What a Nanobody Needs Around a Small Alanine

What can a binder do with an alanine? It offers one methyl group and no charge, yet here it sits at the centre of the site, with an arginine on either side of it in the chain. The target is a ligand-binding-domain protein of the AsnC/Lrp family of transcription regulators, from an unclassified Chloroflexota bacterium. The binder is a nanobody. Structures and outcomes alike are computed by a prediction model, not measured, and real binding may differ.

Target sequence: MGLRAYFLVTLGDHMEQHKSIDMVRQLEEMPEVDFVDPVIGRRDMVIMVVAPVTVQATANKIRAREGIKDLEVLRVVSMLEHHHPSKREPVRVLVPSSV
Starting nanobody: QVQLVESGGGLVRTGGSLRLSCAASGSSVNIDLAKWYRQAPGLQREWIATIINDGDTLYASSVEGRFTGSRENEETVYLYLNNLEPEDTAVYYCEVFINATDKSYWGQGTQVTVSS

Predicted complex (target, then binder):
Amino acid sequence: MGLRAYFLVTLGDHMEQHKSIDMVRQLEEMPEVDFVDPVIGRRDMVIMVVAPVTVQATANKIRAREGIKDLEVLRVVSMLEHHHPSKREPVRVLVPSSV
Amino acid sequence: QVQLVESGGGLVRTGGSLRLSCAASGSSVNIDLAKWYRQAPGLQREWIATIINDGDTLYASSVEGRFTGSRENEETVYLYLNNLEPEDTAVYYCEVFINATDKSYWGQGTQVTVSS
Repeated sequence: MGLRAYFLVTLGDHMEQHKSIDMVRQLEEMPEVDFVDPVIGRRDMVIMVVAPVTVQATANKIRAREGIKDLEVLRVVSMLEHHHPSKREPVRVLVPSSV
Repeated sequence: QVQLVESGGGLVRTGGSLRLSCAASGSSVNIDLAKWYRQAPGLQREWIATIINDGDTLYASSVEGRFTGSRENEETVYLYLNNLEPEDTAVYYCEVFINATDKSYWGQGTQVTVSS
């Protein structure tokens, strides 16, 4: 069972551009974070994570940062496991007995 | 409905210490994350600290080494203000995030005044 999730992030009002760029770089360096995409729309950023323990704990770790106004969690589910298992693997799969 | 109360502010001399309290009340309250802010007259609200329910803490550079945040229990967090200076004079606010409601809540603030 994967601990994959997308986080839809809204940044605080008046976030300076250089602070936004620094935040993206810092988030990309976190081991839990697969990728960070700044976006245009109702949200400012989409973050894909593979949580080491729980998705909630990973969300709170990111939510704790200065400049995060809101973070919505979309948990990934495997709806087609027996239909297309080899085409839909997570980027970083957590093994049940790994160190 | 969740209600949040900050307390522990007051008048203190330069070099003094205070403990601020942020207490949540309501049905099934469990603070998952707390942020402390302060606002001096005529200035923008400034983030100063974050306390996460796993024990991790983050601080703004302006207060690091002098302020310490801690989580007392599911309903209460503290901010210890040490070596206070006149520029620390502000209203201090607590914002808590609760996973169960997926919402943040704010208190009314507590005044801290540091005299020379």

The alanine is A64. Near it lie the target's Q56, N60, K61 and R63 in helices, and R65, E66 and I68 in loops. Binder residues are numbered sequentially along the chain. In the starting design, L33 and K35 (CDR1) and T50, I52 and L58 (CDR2) all touch A64. In CDR3, F97 packs on R63 and N99 on Q56, while the framework's W47 packs on E66. This design is the first reference; a set of mutations is carried forward only if it scores above the reference of the moment.

1. What happens if the binder's lysine gives way to a greasy side chain? The trial is D32T/K35M/T50R/F97Y. K35 hydrogen-bonds through its side chain to the backbone of R63, R65 and I68, and packs on A64. T50 hydrogen-bonds to A64's backbone, F97 packs on R63, and D32 only grazes N60. The set is predicted to be harmful, and the reference stays. The model settles on no reliable pose, so new contacts can't be read. One likely factor is that methionine cannot replace lysine's hydrogen bonds.

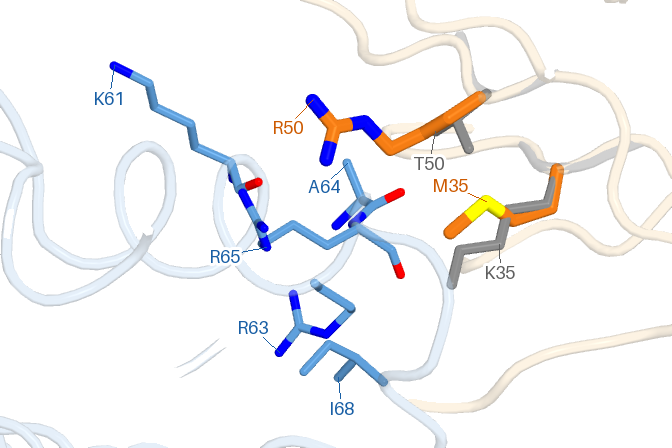
Close-up of K35M and T50R, new side chains in orange over the old in gray, laid onto the earlier pose beside the target's K61, R63, A64, R65 and I68 in blue. Here and below, any dashes link polar atoms that lie close in one sampled model; some don't hold up in repeat predictions, and the text doesn't count them.

2. Can a polar residue take the place of L33, which packs on N60, R63 and A64? The trial is L33N/L58W/F97Y; L58 touches A64 and F97 touches R63. The variant scores below the reference, which is kept. Its placement is too uncertain to show what the new residues touch. Asparagine's polar amide probably suits A64 less well than leucine's greasy chain, though the other two mutations may share the blame.

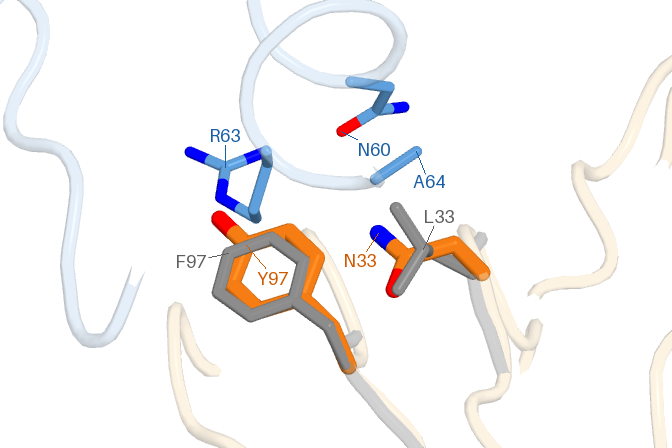
Close-up of L33N and F97Y, laid onto the earlier pose, with the target's N60, R63 and A64.

3. How would a positive charge fare opposite R63? The trial is T57E/F97R/N99D. F97 packs on R63, N99 packs on Q56, and T57 has no steady contact with the target. The model makes this variant less likely to bind, and it is not carried forward. No dependable contacts emerge for the new side chains. Like charges repel, so R97 facing R63 is a plausible part of the trouble.

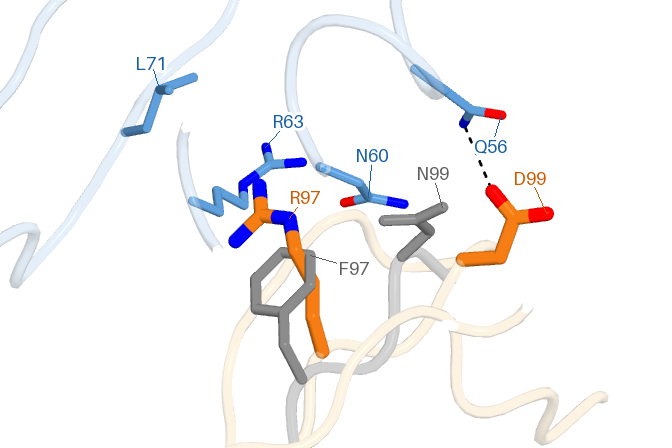
Close-up of F97R and N99D with the target's Q56, N60, R63 and L71.

4. Is there room for a long side chain at position 50? The trial is L33V/T50R/N53D/F97Y. T50 bonds to and packs on A64, L33 packs on N60, R63 and A64, F97 packs on R63, and N53 touches nothing steadily. The result is a predicted loss, so the reference stands. The interface isn't resolved well enough to follow each residue. Arginine's length and charge may be a poor match for little A64, but this set cannot isolate it.

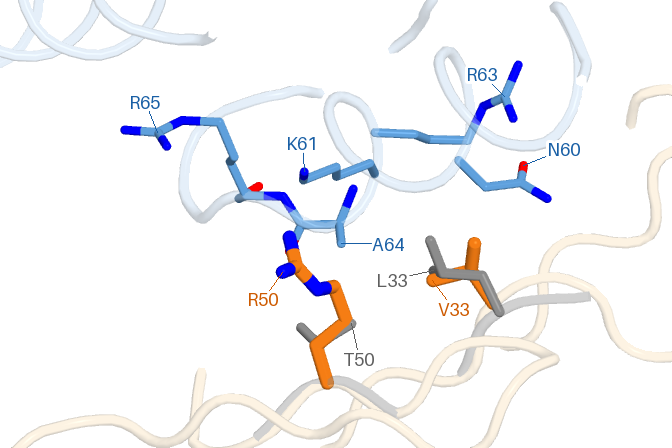
Close-up of T50R and L33V, laid onto the earlier pose, with the target's N60, K61, R63, A64 and R65.

5. Would large, greasy side chains grip better? The trial is K35M/T50W/L58M/F97W. It alters K35, with its bonds to the backbone of R63, R65 and I68, along with T50 and L58 on A64 and F97 on R63. The set is predicted to weaken binding, and nothing is kept. Where the new side chains would rest remains unclear. Tryptophan's bulk at position 50 is one reasonable suspect.

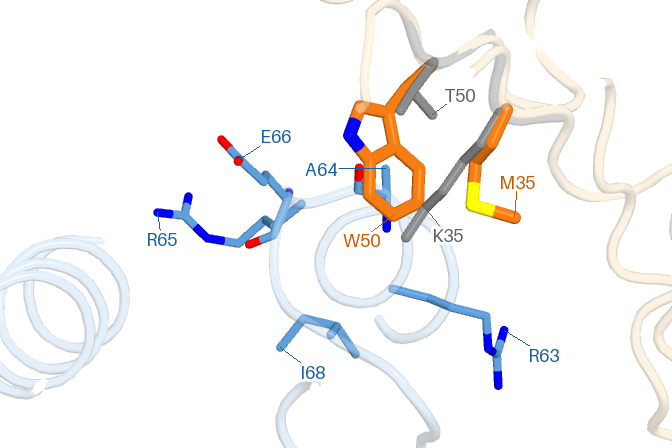
Close-up of K35M and T50W, laid onto the earlier pose, with the target's R63, A64, R65, E66 and I68.

6. Could an aromatic ring improve on I52, which packs on A64? The trial is D32T/I52F/N53I. D32 makes only marginal contact with N60, and N53 has no steady partner. The variant scores below the reference, which remains in place. The model gives no trustworthy view of the new contacts. Phenylalanine is larger than isoleucine and may not fit the same space, an inference the companion mutations leave open.

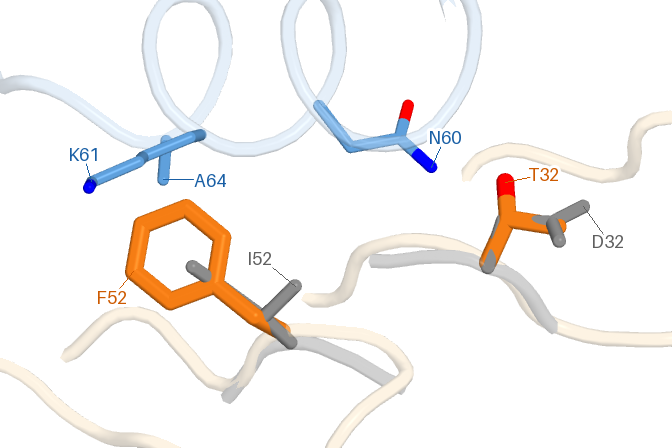
Close-up of I52F and D32T, laid onto the earlier pose, with the target's N60, K61 and A64.

7. Does N99 matter for its shape or for its neutral amide? The trial is N30T/T57E/F97Y/N99D. N99 packs on Q56 and F97 on R63; N30 and T57 make no lasting contact. This set is predicted to be harmful and is set aside. Its pose is not reliable enough to yield contacts. Aspartate is close to asparagine in size but carries a negative charge, which neutral Q56 cannot balance; that may contribute.

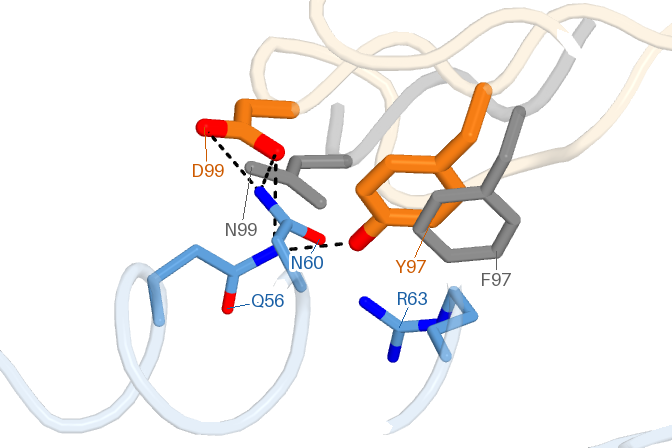
Close-up of N99D and F97Y with the target's Q56, N60 and R63.

8. If a positive charge opposite R63 looks risky, what about a negative one? The trial is D32Y/I52L/F97E/N99S. F97 packs on R63, I52 on A64 and N99 on Q56, while D32 brushes N60. By the model, the variant is less likely to bind, and the reference is unchanged. No settled arrangement shows a charge pair forming. The loss of phenylalanine's ring may outweigh any attraction, though several contacts were changed together.

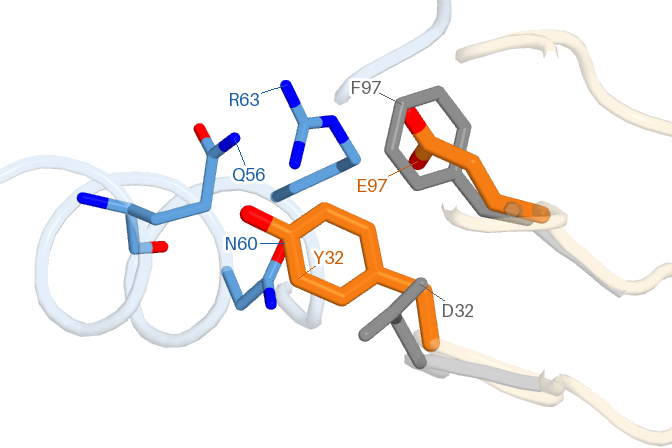
Close-up of D32Y and F97E, laid onto the earlier pose, with the target's Q56, N60 and R63.

9. Can position 50 do with less? The trial is T50A/I98D/A100R. T50 hydrogen-bonds to A64's backbone and packs on A64; I98 and A100 have no steady contact. The set is predicted to strengthen binding by a large margin and becomes the new reference. A50 still packs on A64 but loses the hydrogen bond, while W47 gains one to A64's backbone. The smaller side chain may let its neighbours settle better. D98 and R100 still touch nothing steadily, yet their share in the gain is unknown.

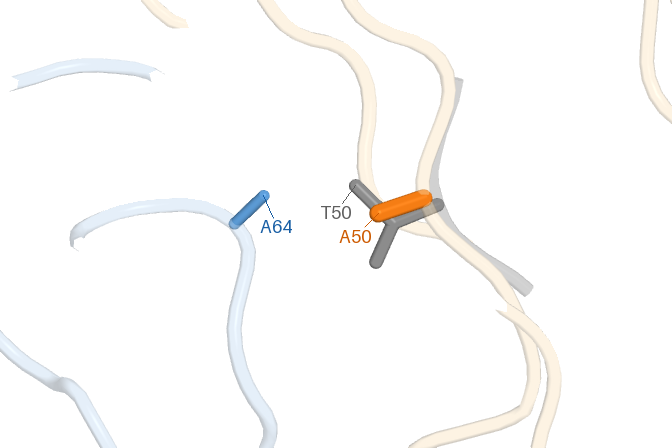
Close-up of T50A with the target's A64.

10. What if the lysine's charge is reversed? The trial, on the new reference, is L33D/K35E/L58I/N99Y. K35 keeps its bonds to the backbone of R63, R65 and I68. L33 packs on R63 and A64, L58 on A64, and N99 now hydrogen-bonds to Q56 and N60. The variant scores far below the reference, which holds. Its contacts cannot be placed with confidence. Glutamate's negative charge is probably a poor substitute where lysine's positive one fits, but it is not the only change.

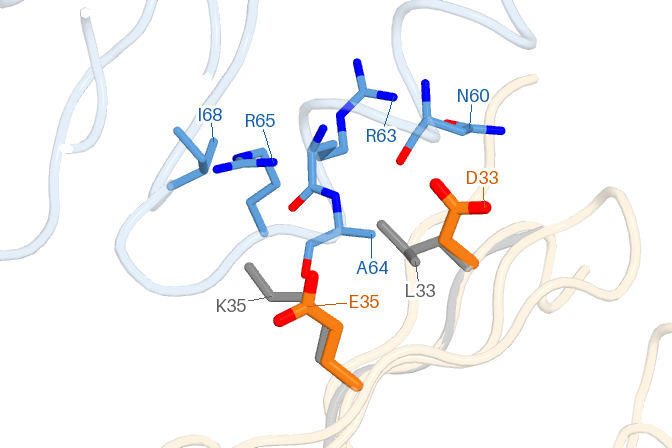
Close-up of K35E and L33D, laid onto the earlier pose, with the target's N60, R63, A64, R65 and I68.

11. Would threonine's hydrogen bond be worth recovering? The trial is S28I/N30T/A50T. A50 packs on A64; S28 and N30 have no steady contact. A large predicted loss follows, and A50 stays. Here the pose is clear: T50 regains its bond to A64's backbone and L33 packs on N60, but W47 loses its own bond to A64. One bond is traded for another, so the contacts don't explain so large a drop, and S28I or N30T may contribute.

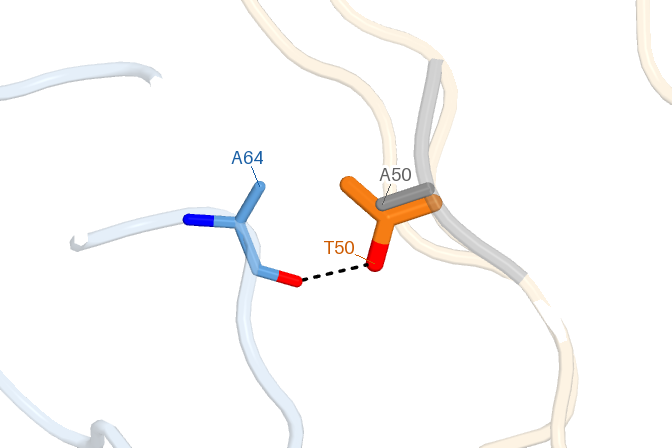
Close-up of A50T with the target's A64.

12. Can CDR3 tolerate two small chemical changes? The trial is A50T/F97Y/N99D. A50 packs on A64, F97 on R63, and N99 bonds to Q56 and N60. The set is predicted to be strongly harmful and is dropped. No firm pose replaces the old one. Exchanging N99's neutral amide for a charged acid may upset its polar contacts, though A50T and F97Y are not excluded.

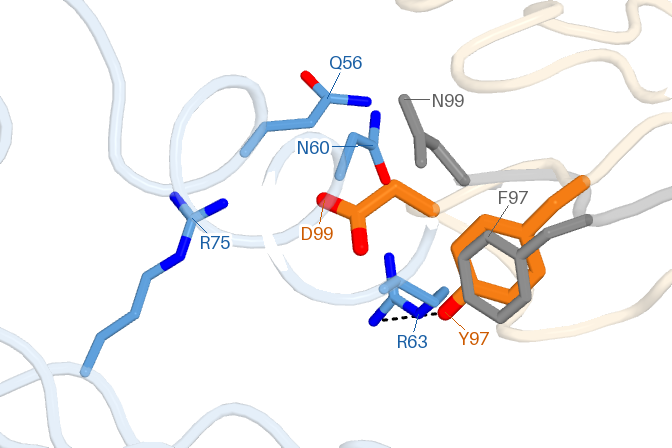
Close-up of N99D and F97Y with the target's Q56, N60, R63 and R75.

13. Does the improved reference make room for arginine at position 97? The trial is V29F/A50T/I52T/F97R. F97 packs on R63, while A50 and I52 pack on A64; V29 has no steady contact. The model puts this variant far below the reference, which is retained. What the replacements touch stays unresolved. Repulsion between R97 and the target's R63 is again a fair inference, not a proven cause.

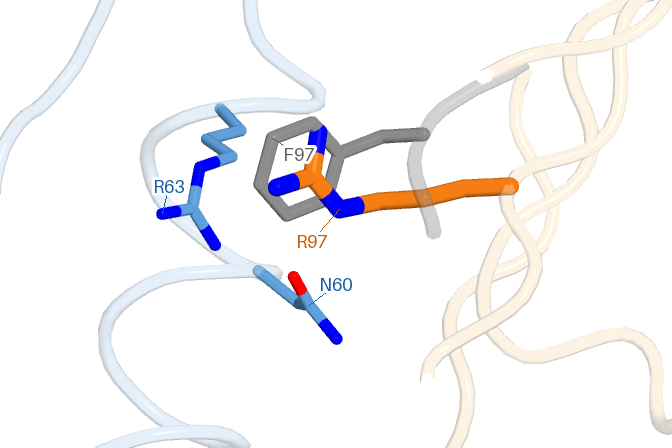
Close-up of F97R with the target's N60 and R63.

14. Could aromatic rings serve CDR1 instead? The trial is L33Y/K35F/N53S/F97E. L33 packs on R63 and A64, K35 bonds to the backbone of R63, R65 and I68, F97 packs on R63, and N53 lightly meets N60. Binding is predicted to weaken greatly, and the reference survives. The new interface is not defined. Phenylalanine's side chain cannot make hydrogen bonds like lysine's, which probably costs something here.

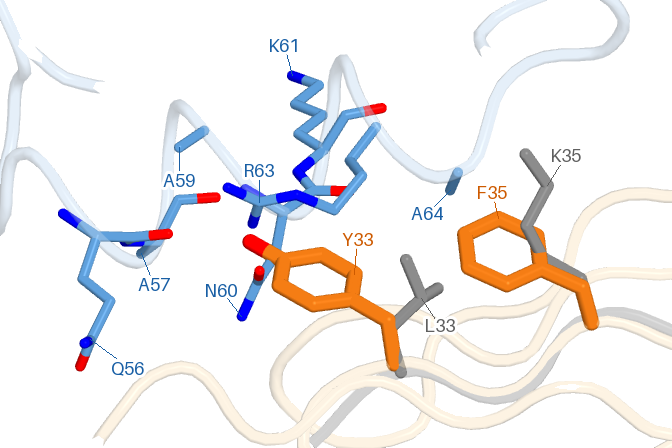
Close-up of K35F and L33Y, laid onto the earlier pose, with the target's Q56, A57, A59, N60, K61, R63 and A64.

15. Can L33 be trimmed while staying greasy? The trial is S28N/N30I/L33V/T57K. L33 packs on R63 and A64; the other three positions have no steady contact. The set is a predicted gain, plain but smaller than the earlier one, and is carried forward as the new reference. V33 packs on N60 and A64, no longer on R63, and I52 now reaches N60. A smaller greasy side chain may suit this spot, but N28, I30 and K57 could also help without touching the target.

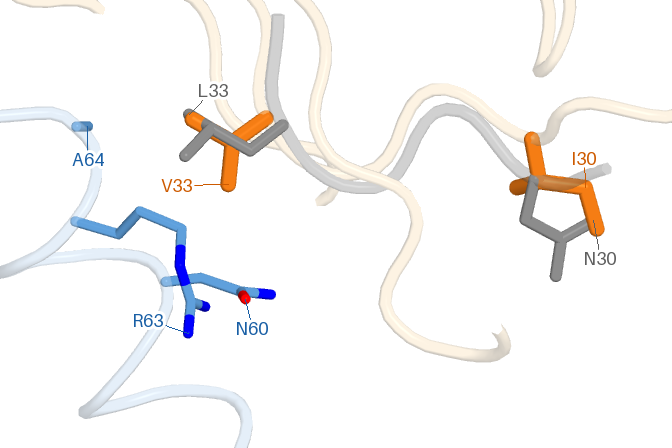
Close-up of L33V and N30I with the target's N60, R63 and A64.

16. Now that I52 packs on N60, K61 and A64, would a ring there do more? The trial is D32E/I52F/N99W. N99 hydrogen-bonds to Q56 and packs on it; D32 scarcely meets N60. The outcome is a large predicted loss, leaving the reference as it was. The model cannot fix the new side chains in place. Phenylalanine's extra size may disturb the packing, although N99W also removes a useful amide.

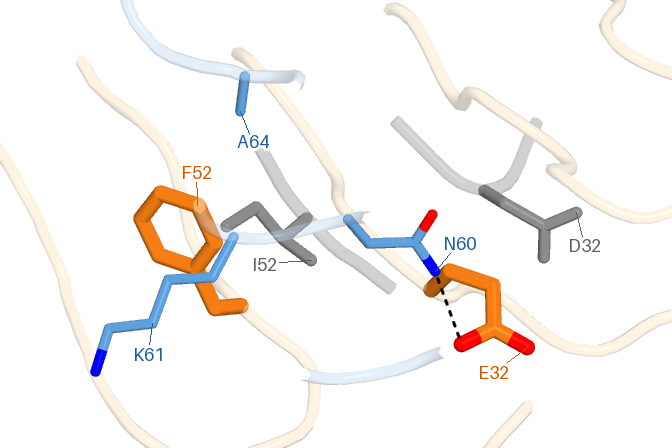
Close-up of I52F and D32E with the target's N60, K61 and A64.

17. How much of CDR3 can be made small and polar? The trial is A50E/F97T/N99S/D102S. F97 packs on R63, N99 bonds to Q56, A50 packs on A64, and D102 just reaches R63. The variant is far less likely to bind, by the model, and is rejected. No stable set of contacts can be described. Threonine lacks the ring that F97 lays against R63, one probable weakness among several.

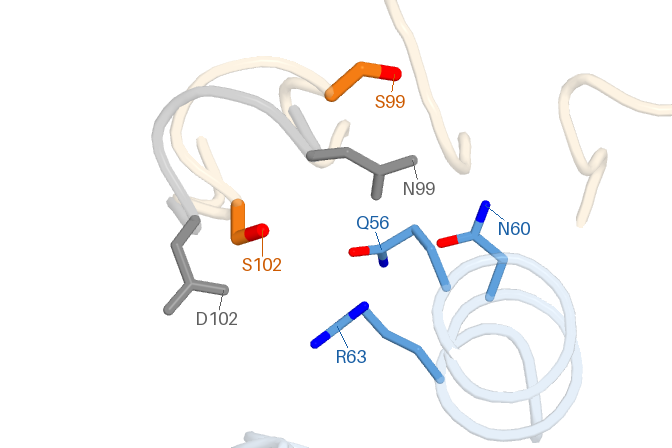
Close-up of N99S and D102S, laid onto the earlier pose, with the target's Q56, N60 and R63.

18. Is any aromatic residue good enough at position 97? The trial is V33L/A50T/F97W/N99D. F97 packs on R63, V33 on N60 and A64, A50 on A64, and N99 bonds to Q56. The set scores far below the reference and goes no further. Its contacts are left undetermined. Tryptophan keeps the aromatic character but is bulkier, which may matter; the blame can't be divided among the mutations.

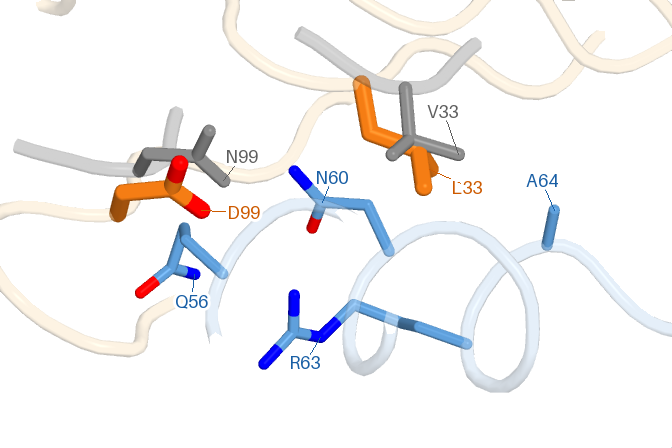
Close-up of N99D and V33L with the target's Q56, N60, R63 and A64.

19. Can the CDR2 surface be repacked as a group? The trial is A50T/I52F/L58I. A50 packs on A64, I52 on N60, K61 and A64, and L58 on A64 and R65. The change is predicted to be severely harmful, and the reference keeps its place. The model offers no convincing new packing. The larger ring at position 52 may crowd the site, but A50T and L58I remain possible causes.

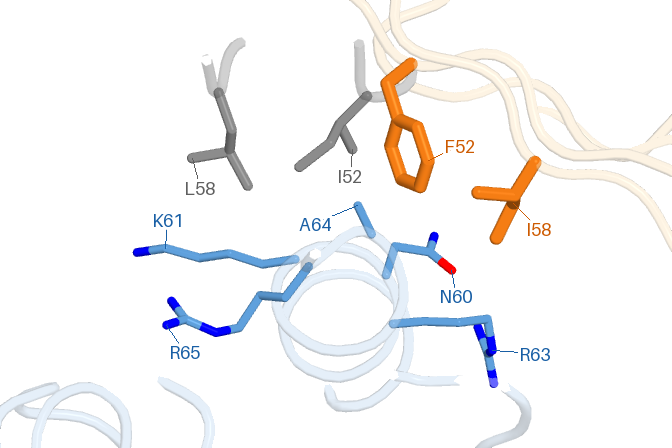
Close-up of I52F and L58I with the target's N60, K61, R63, A64 and R65.

The best design is therefore the one from trial 15, predicted to be far better than the start. It carries S28N, N30I, L33V, T50A, T57K, I98D and A100R.

Final nanobody: QVQLVESGGGLVRTGGSLRLSCAASGSNVIIDVAKWYRQAPGLQREWIAAIINDGDKLYASSVEGRFTGSRENEETVYLYLNNLEPEDTAVYYCEVFDNRTDKSYWGQGTQVTVSS

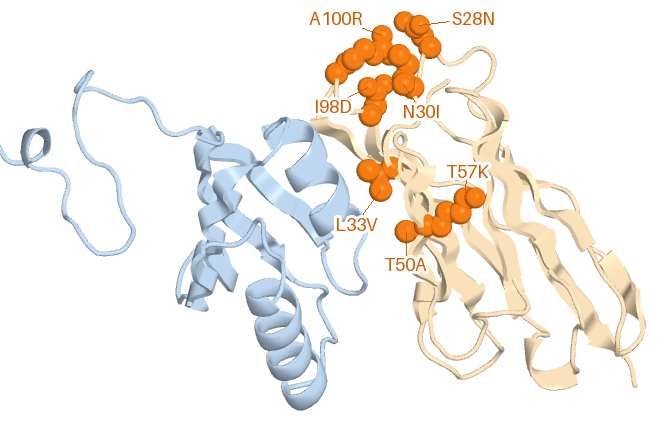
The whole final complex, target in pale blue and binder in pale orange, with side chains that differ from the start as orange spheres.

What does this target want from a binder? Around A64, the predictions favor compact, greasy side chains: valine at 33, alanine at 50, isoleucine at 52 and leucine at 58. Alanine at 50 has the fullest support, since every set that restores threonine does worse, but none tests it alone. Valine at 33 appears in both a losing and a winning set, so it depends on its company.

At 35, keep lysine, whose side chain bonds to the backbone of R63, R65 and I68; methionine, glutamate and phenylalanine appear only in losing sets. Keep phenylalanine at 97 against R63, and asparagine at 99 beside Q56, since no set that replaces either one wins. W47 is worth preserving too, for its packing on R65 and E66 and its bond to A64's backbone.

Avoid bulk or charge at 50, a larger ring at 52, and arginine at 97. These are cautions rather than rules, because every trial changes several residues together. The mutations away from the contacts, at 28, 30, 57, 98 and 100, come with the gains, but their own effects remain unknown.